# A nanobody against V-type ATP synthase subunit F

Our starting design was a nanobody of 126 residues, and the prediction could not settle on how it sat against its target, V-type ATP synthase subunit F from the Terrabacteria group.

The target: MDELVLFSNKSEAILFKAIGFLVHVVKDEEEITEILKELPKEVKVIAYDTFFTSFFTEYTKNQKQLYPLYLPLPFNTEDEGKAISEMKESIRKSIGIDLL

The starting nanobody: QVQLQESGGGLVQAGGSLRLSCAASERISGSYIVGWFRQGPGKEREFAAAINWGDGSTYYADSVKGRFTISRDNDKNTVYLQMNSLKPDDTAVYYCAAGLYFANINYGGGKVELYWGQGTQVTVSS

This is the structural model for those sequences.
């Protein structure tokens, strides 16, 4: 089911295929544009690496449709020190991602 | 902060088997995806396999499907990669990786945290 899409410039984002994301590891905004043109209608969530924030802010500024929902995801791979159990309780607002 | 330690690498003849282990320093919960990447000589790092800790579902690169099996042991806080029918092209440093993700719409989305191990060498001789 192709309801969840992820765009990132980092190859490690592929790990997210294991939880049902259709993952696009892309190098630039031109690739994103081409993929968005052919996006399946079933897509409900587009998560994107905040590396691409400028693109998605511009792309979505005139959007009037309820779906897909655009979800910025910061990828912080350098200083990973956050206590996971402490944050789990504060993260229950995500649509569709809360399946986990 | 999660620390990952791989073990089980080594030298093996083509057609042989190895099992890699990846032990985490903290409890892994259902919010984690754990997997393996590999980097062969002169090549870029590439994905091999991943497992969703929460429901146990798995994903494999086409190059390893049917030969590699990823699994987990909740009690030991460990992920395994069983590698069968090894080929010289499987020669690489194998890295364990873990991803935690969460989303919070009230604060502008979410966050992904990624953790890497130090790698373990697998060498497959012809």

Every structure here was predicted, and every effect came from comparing computed interfaces, with nothing measured. Residues are numbered straight along each chain, without an antibody numbering scheme.

## CDR3 and CDR1

The first mutant, A103I in CDR3, brought a large predicted gain. The nanobody now took up a definite position, with its I103 against target F21 and L73. Isoleucine probably reached a hydrophobic patch that alanine's methyl group could not cover. This became the working design, the one against which later mutants were judged until something bettered it.

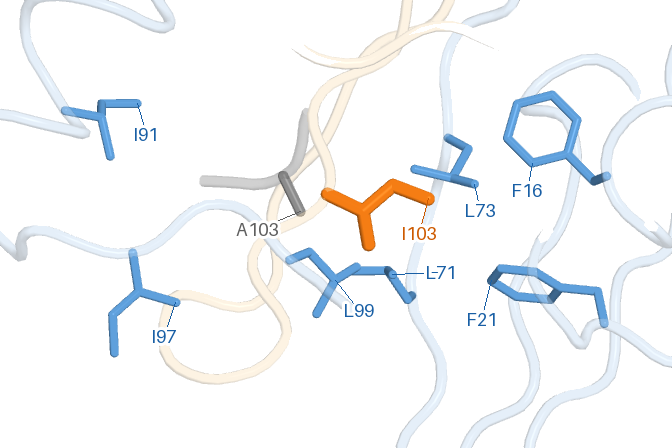
A103I near target F21 and L73, with the old side chain gray, the new one orange and target residues blue. These views use one predicted model apiece and draw its polar contacts as dashes; the text follows the consensus of the predictions, so the two can differ.

G99L, at the start of CDR3, made no appreciable difference to the prediction. Glycine had only grazed target L15, whereas leucine lay against both L15 and F16. Elsewhere, contacts were traded: binder F47 met target L15, for example, while binder A50 left it. Those shifts may have cancelled out, and the working design kept its glycine.

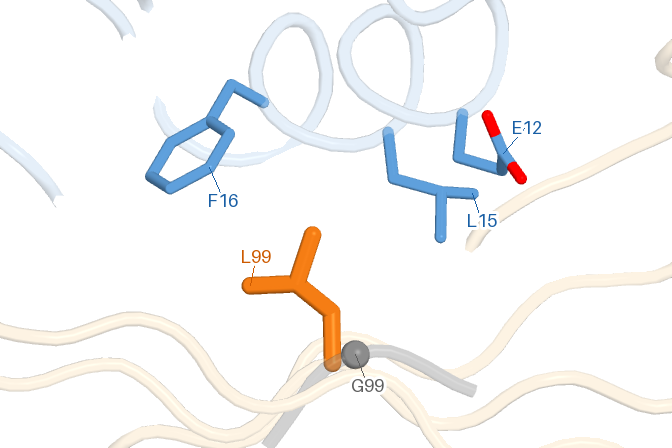
G99L beside target E12, L15 and F16.

With G35R+Y101H+Y115V came a large predicted loss, and the nanobody could no longer be placed reliably. Before, G35 in CDR1 had skimmed target L15, while in CDR3, Y101 had rested on target F16 and I19, and Y115 on target E80. Crowding by arginine or the removal of either tyrosine could have been responsible.

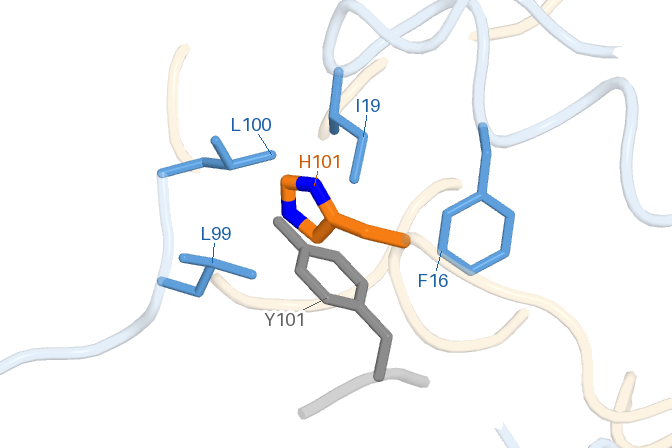
Y101H laid onto the earlier pose, near target F16 and I19.

S29G in CDR1 left the prediction level and was set aside. Neither serine nor glycine kept up any contact with the target.

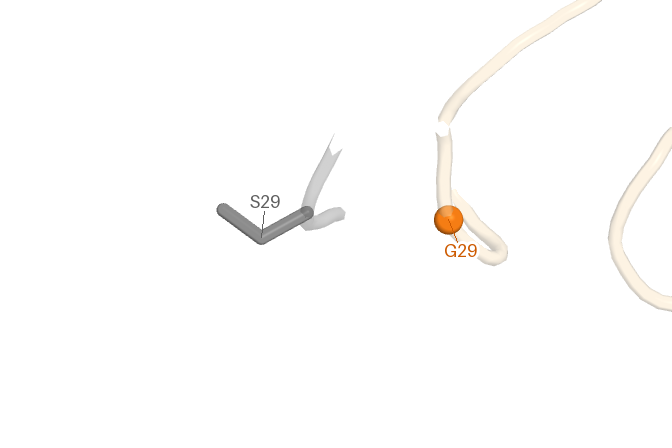
S29G, with the old binder laid onto the new pose and no target residue near enough to draw.

## CDR3 along the target's strand

E113D produced a predicted gain. Glutamate had simply leaned on target N76, but aspartate, one carbon shorter, formed a hydrogen bond with it. Since the charge was unchanged, the benefit likely came from geometry. D113 joined I103 in the working design.

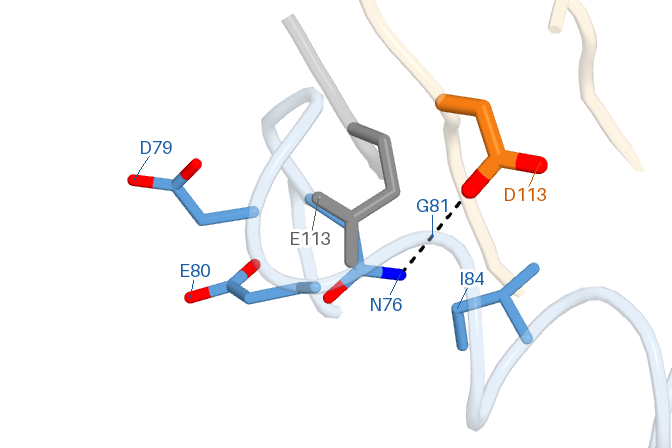
E113D near target N76, D79 and E80.

Next door, V112R caused a large predicted loss. Valine had nestled among target F16, L73 and F75, its backbone hydrogen-bonded to that of target P74 and N76. With arginine, no dependable arrangement emerged. A long, charged side chain presumably could not occupy that oily site without upsetting the backbone pairing, and the valine stayed.

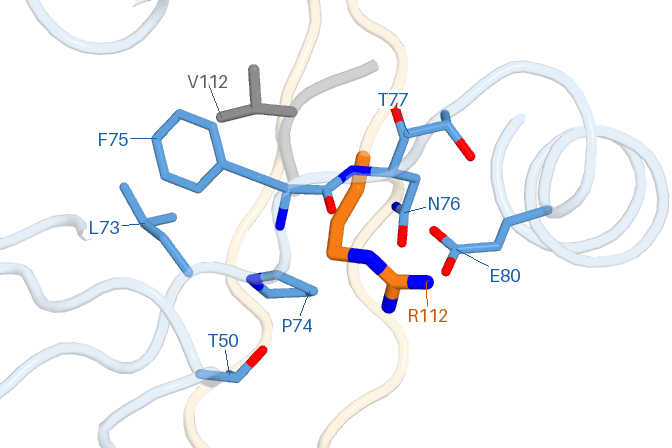
V112R laid onto the earlier pose, beside target L73, P74, F75 and N76.

F102I gave neither a predicted gain nor a loss, and was not kept. Both side chains merely brushed target L73, suggesting that the aromatic ring had contributed little. Binder I105 also slipped off target V45, at no evident cost.

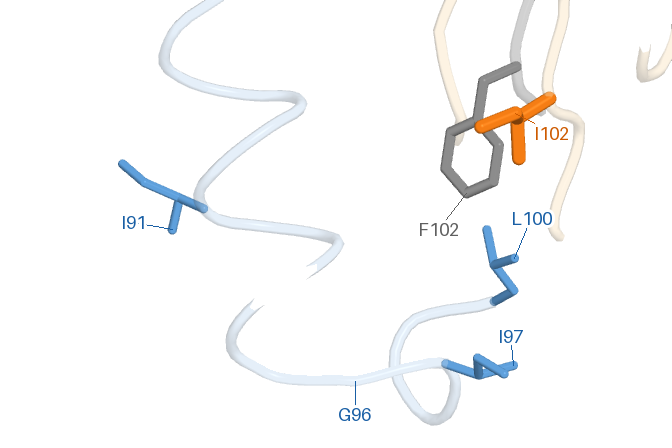
F102I near target I91, G96, I97 and L100.

## CDR2 and its neighbouring loops

The prediction held steady for S31K+Y59I+G108S, so the working design stood. Position 31 in CDR1 had no lasting contact either way. In CDR2, I59 covered target K17 and A18 as tyrosine had, and in CDR3, S108 kept a light touch on target L71 but not P72. Binder A50 lost its contact with target L15.

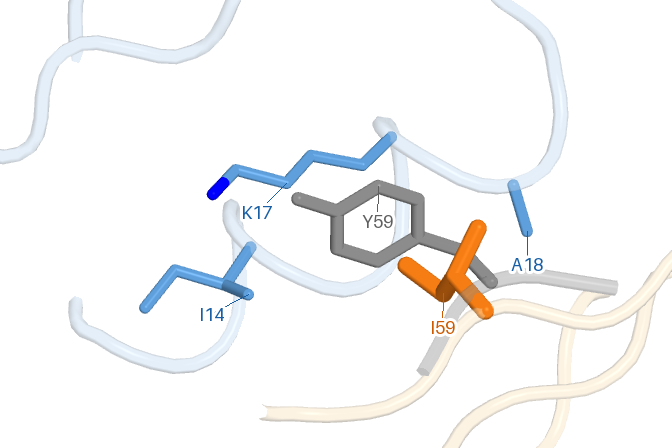
Y59I beside target I14, K17 and A18.

N52L+A98W+D113L ended in a large predicted loss and was dropped. Position 52 in CDR2 stayed against target I19, but W98 in CDR3 lacked even alanine's faint contact with target L15. L113 exchanged the hydrogen bond for packing against target N76, D79, A83 and I84, and binder W116 lost its hydrogen bond to target E12. The missing bonds or tryptophan's bulk may have mattered, though the changes could not be separated.

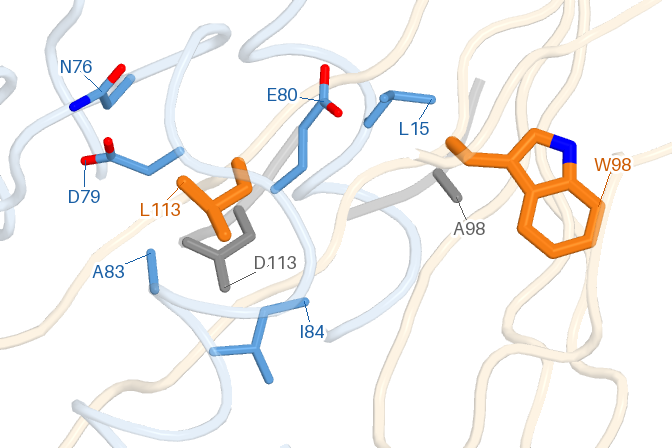
D113L and A98W, with target L15, N76, D79, A83 and I84.

For S31T+A50L+G109T, the predicted loss was also large. T31 remained clear of the target, L50 in CDR2 added target A18 to alanine's contact with L15, and T109 in CDR3 grazed target L71 but no longer P72. Binder N52 left target I19, while binder I33 and F37 gained contacts. These shifts did not explain so large a loss, and none of the changes was kept.

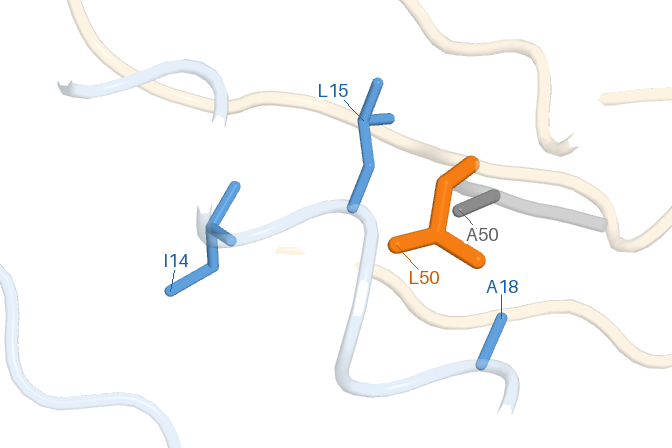
A50L beside target I14, L15 and A18.

I51K+I103L+I105S was discarded after a large predicted loss. K51 in CDR2 skimmed target A18 as isoleucine had, L103 still met target F21 and L73, and binder N52 picked up target A18. In CDR3, S105 gave up isoleucine's contact with target V45. That contact had vanished harmlessly in other mutants, however, so the cause remained open.

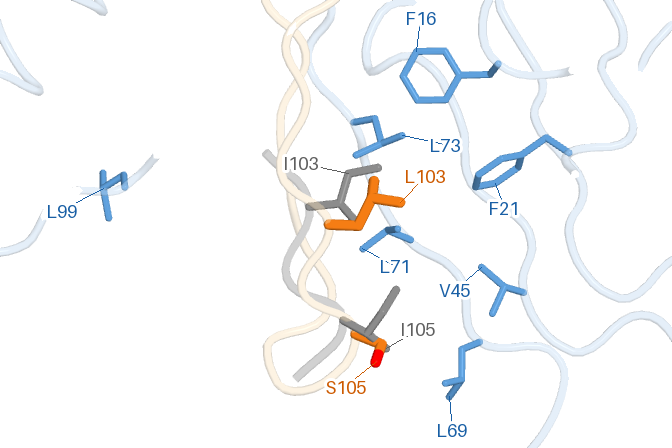
I103L and I105S, with target F21, V45, L69, L71 and L73.

Y101L, a single change in CDR3, led to a predicted loss. Tyrosine had spanned target F16 and I19; leucine kept F16 but traded I19 for F21 and L73. Although new contacts appeared elsewhere, CDR2 lost packing against target L15, A18 and I19. The broad ring may have helped seat the nanobody on that helix, and it was retained.

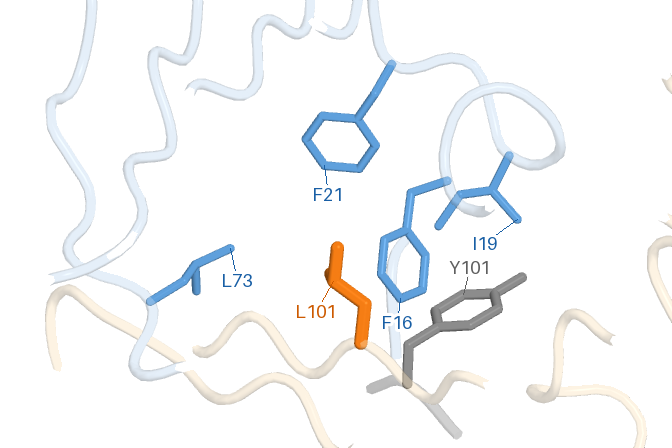
Y101L near target F16, I19, F21 and L73, with the old binder laid onto the new pose.

A predicted loss also followed N52R in CDR2, so asparagine remained. Both residues lay against target I19, leaving no clear explanation in the contacts. Arginine's size or charge may have suited that hydrophobic neighbour poorly.

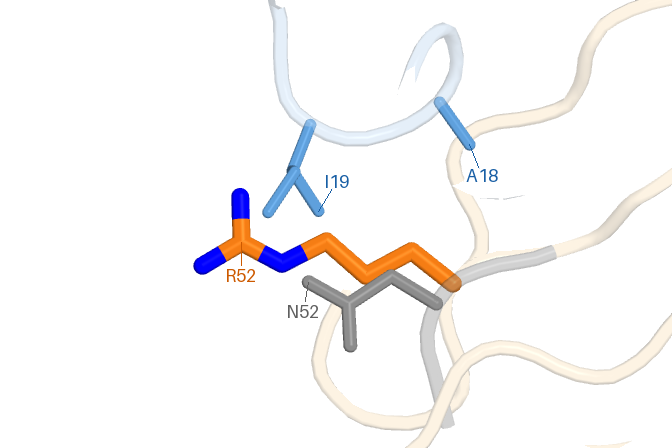
N52R beside target A18 and I19.

## The base and middle of CDR3

I28L+G99L+L114V delivered a predicted gain. Position 28 in CDR1 had no stable contact before or after. Binder L99 again covered target L15 and F16, where glycine had hardly reached L15. At the other end of CDR3, V114 kept leucine's contact with target E12, swapped target F75 for T77, and extended the backbone hydrogen bonding from target N76 to include E78.

Elsewhere, binder F47 met target L15, while binder I105 and W116 lost their links to target V45 and E12, packing and a hydrogen bond respectively. Because G99L alone had been neutral earlier, the longer backbone pairing was a plausible cause, but no mutant isolated it. All three changes entered the working design.

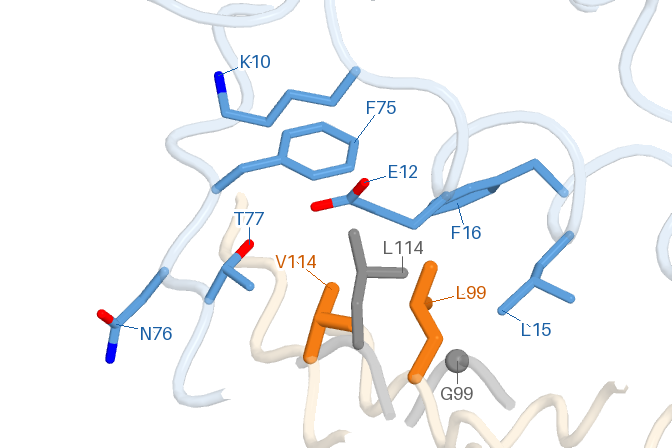
L114V and G99L, with target E12, L15, F16, F75, N76 and T77.

The reversion I103A resulted in a predicted loss. Where isoleucine had pressed against target F21 and L73, alanine only brushed L71 and L73. This supported the idea that the patch needed a larger hydrophobic side chain, and I103 stayed.

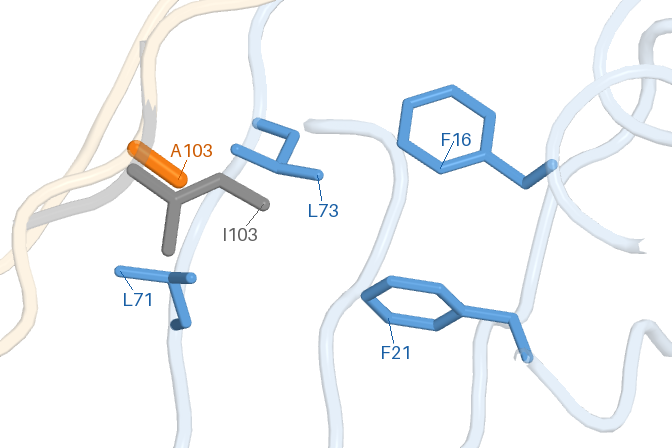
I103A near target F16, F21, L71 and L73.

D113N was neutral in the prediction and was not adopted. By then, aspartate made only glancing contact with target N76, and asparagine did the same. The negative charge therefore seemed dispensable in this setting.

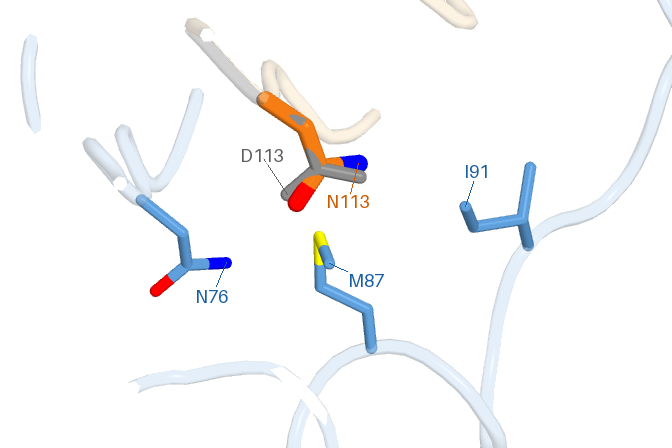
D113N near target N76, M87 and I91, with the old binder laid onto the new pose.

G108A in CDR3 left the prediction essentially unchanged. Alanine added target Y70 to glycine's faint contacts with L71 and P72, and binder I103 reached target L71. The extra contact apparently added little, and glycine was kept.

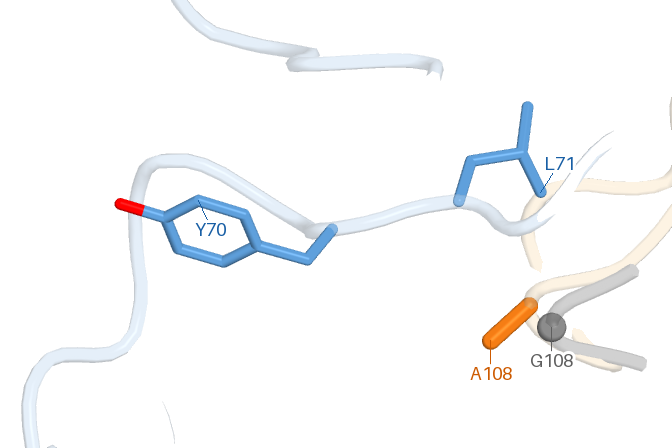
G108A beside target Y70 and L71.

## The whole interface

The best design was I28L+G99L+A103I+E113D+L114V, a large predicted gain over the start, with a confidently modelled interface.

Its sequence: QVQLQESGGGLVQAGGSLRLSCAASERLSGSYIVGWFRQGPGKEREFAAAINWGDGSTYYADSVKGRFTISRDNDKNTVYLQMNSLKPDDTAVYYCAALLYFININYGGGKVDVYWGQGTQVTVSS

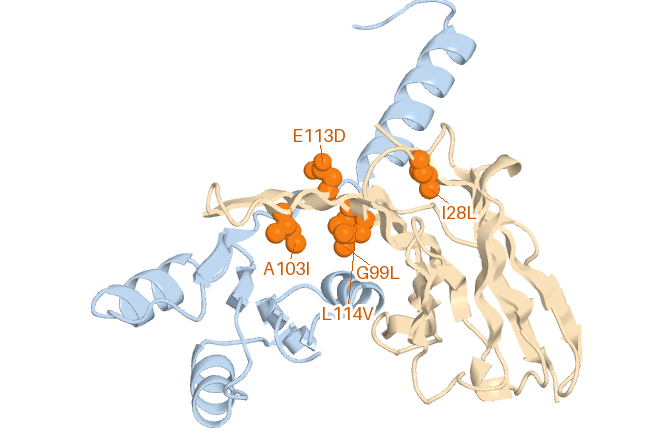
The final complex, with the target pale blue, the binder pale orange and side chains that differ from the start as orange spheres.

So what did this target want from a binder? The predictions favored hydrophobic cover for the target's L15, F16, I19, F21 and L73. The clearest evidence lay in CDR3: isoleucine over alanine at 103, tyrosine over leucine at 101, and valine over arginine at 112. Binder I33, F37, F47, N52, Y59, L99 and W116 also lined the target's helix, although their individual worth was less certain.

Along target P74 to E78, the favored design paired backbone with backbone through binder V112 and V114. Between them, a short polar side chain at 113 served well, whether aspartate or asparagine.

The predictions argued against arginine at binder 112 or 52, and against shrinking 101 or 103. Bulk at the small binder positions 35, 50, 98 and 109, or polar residues at 51 and 105, also deserved caution, though those losses appeared only in combined mutants.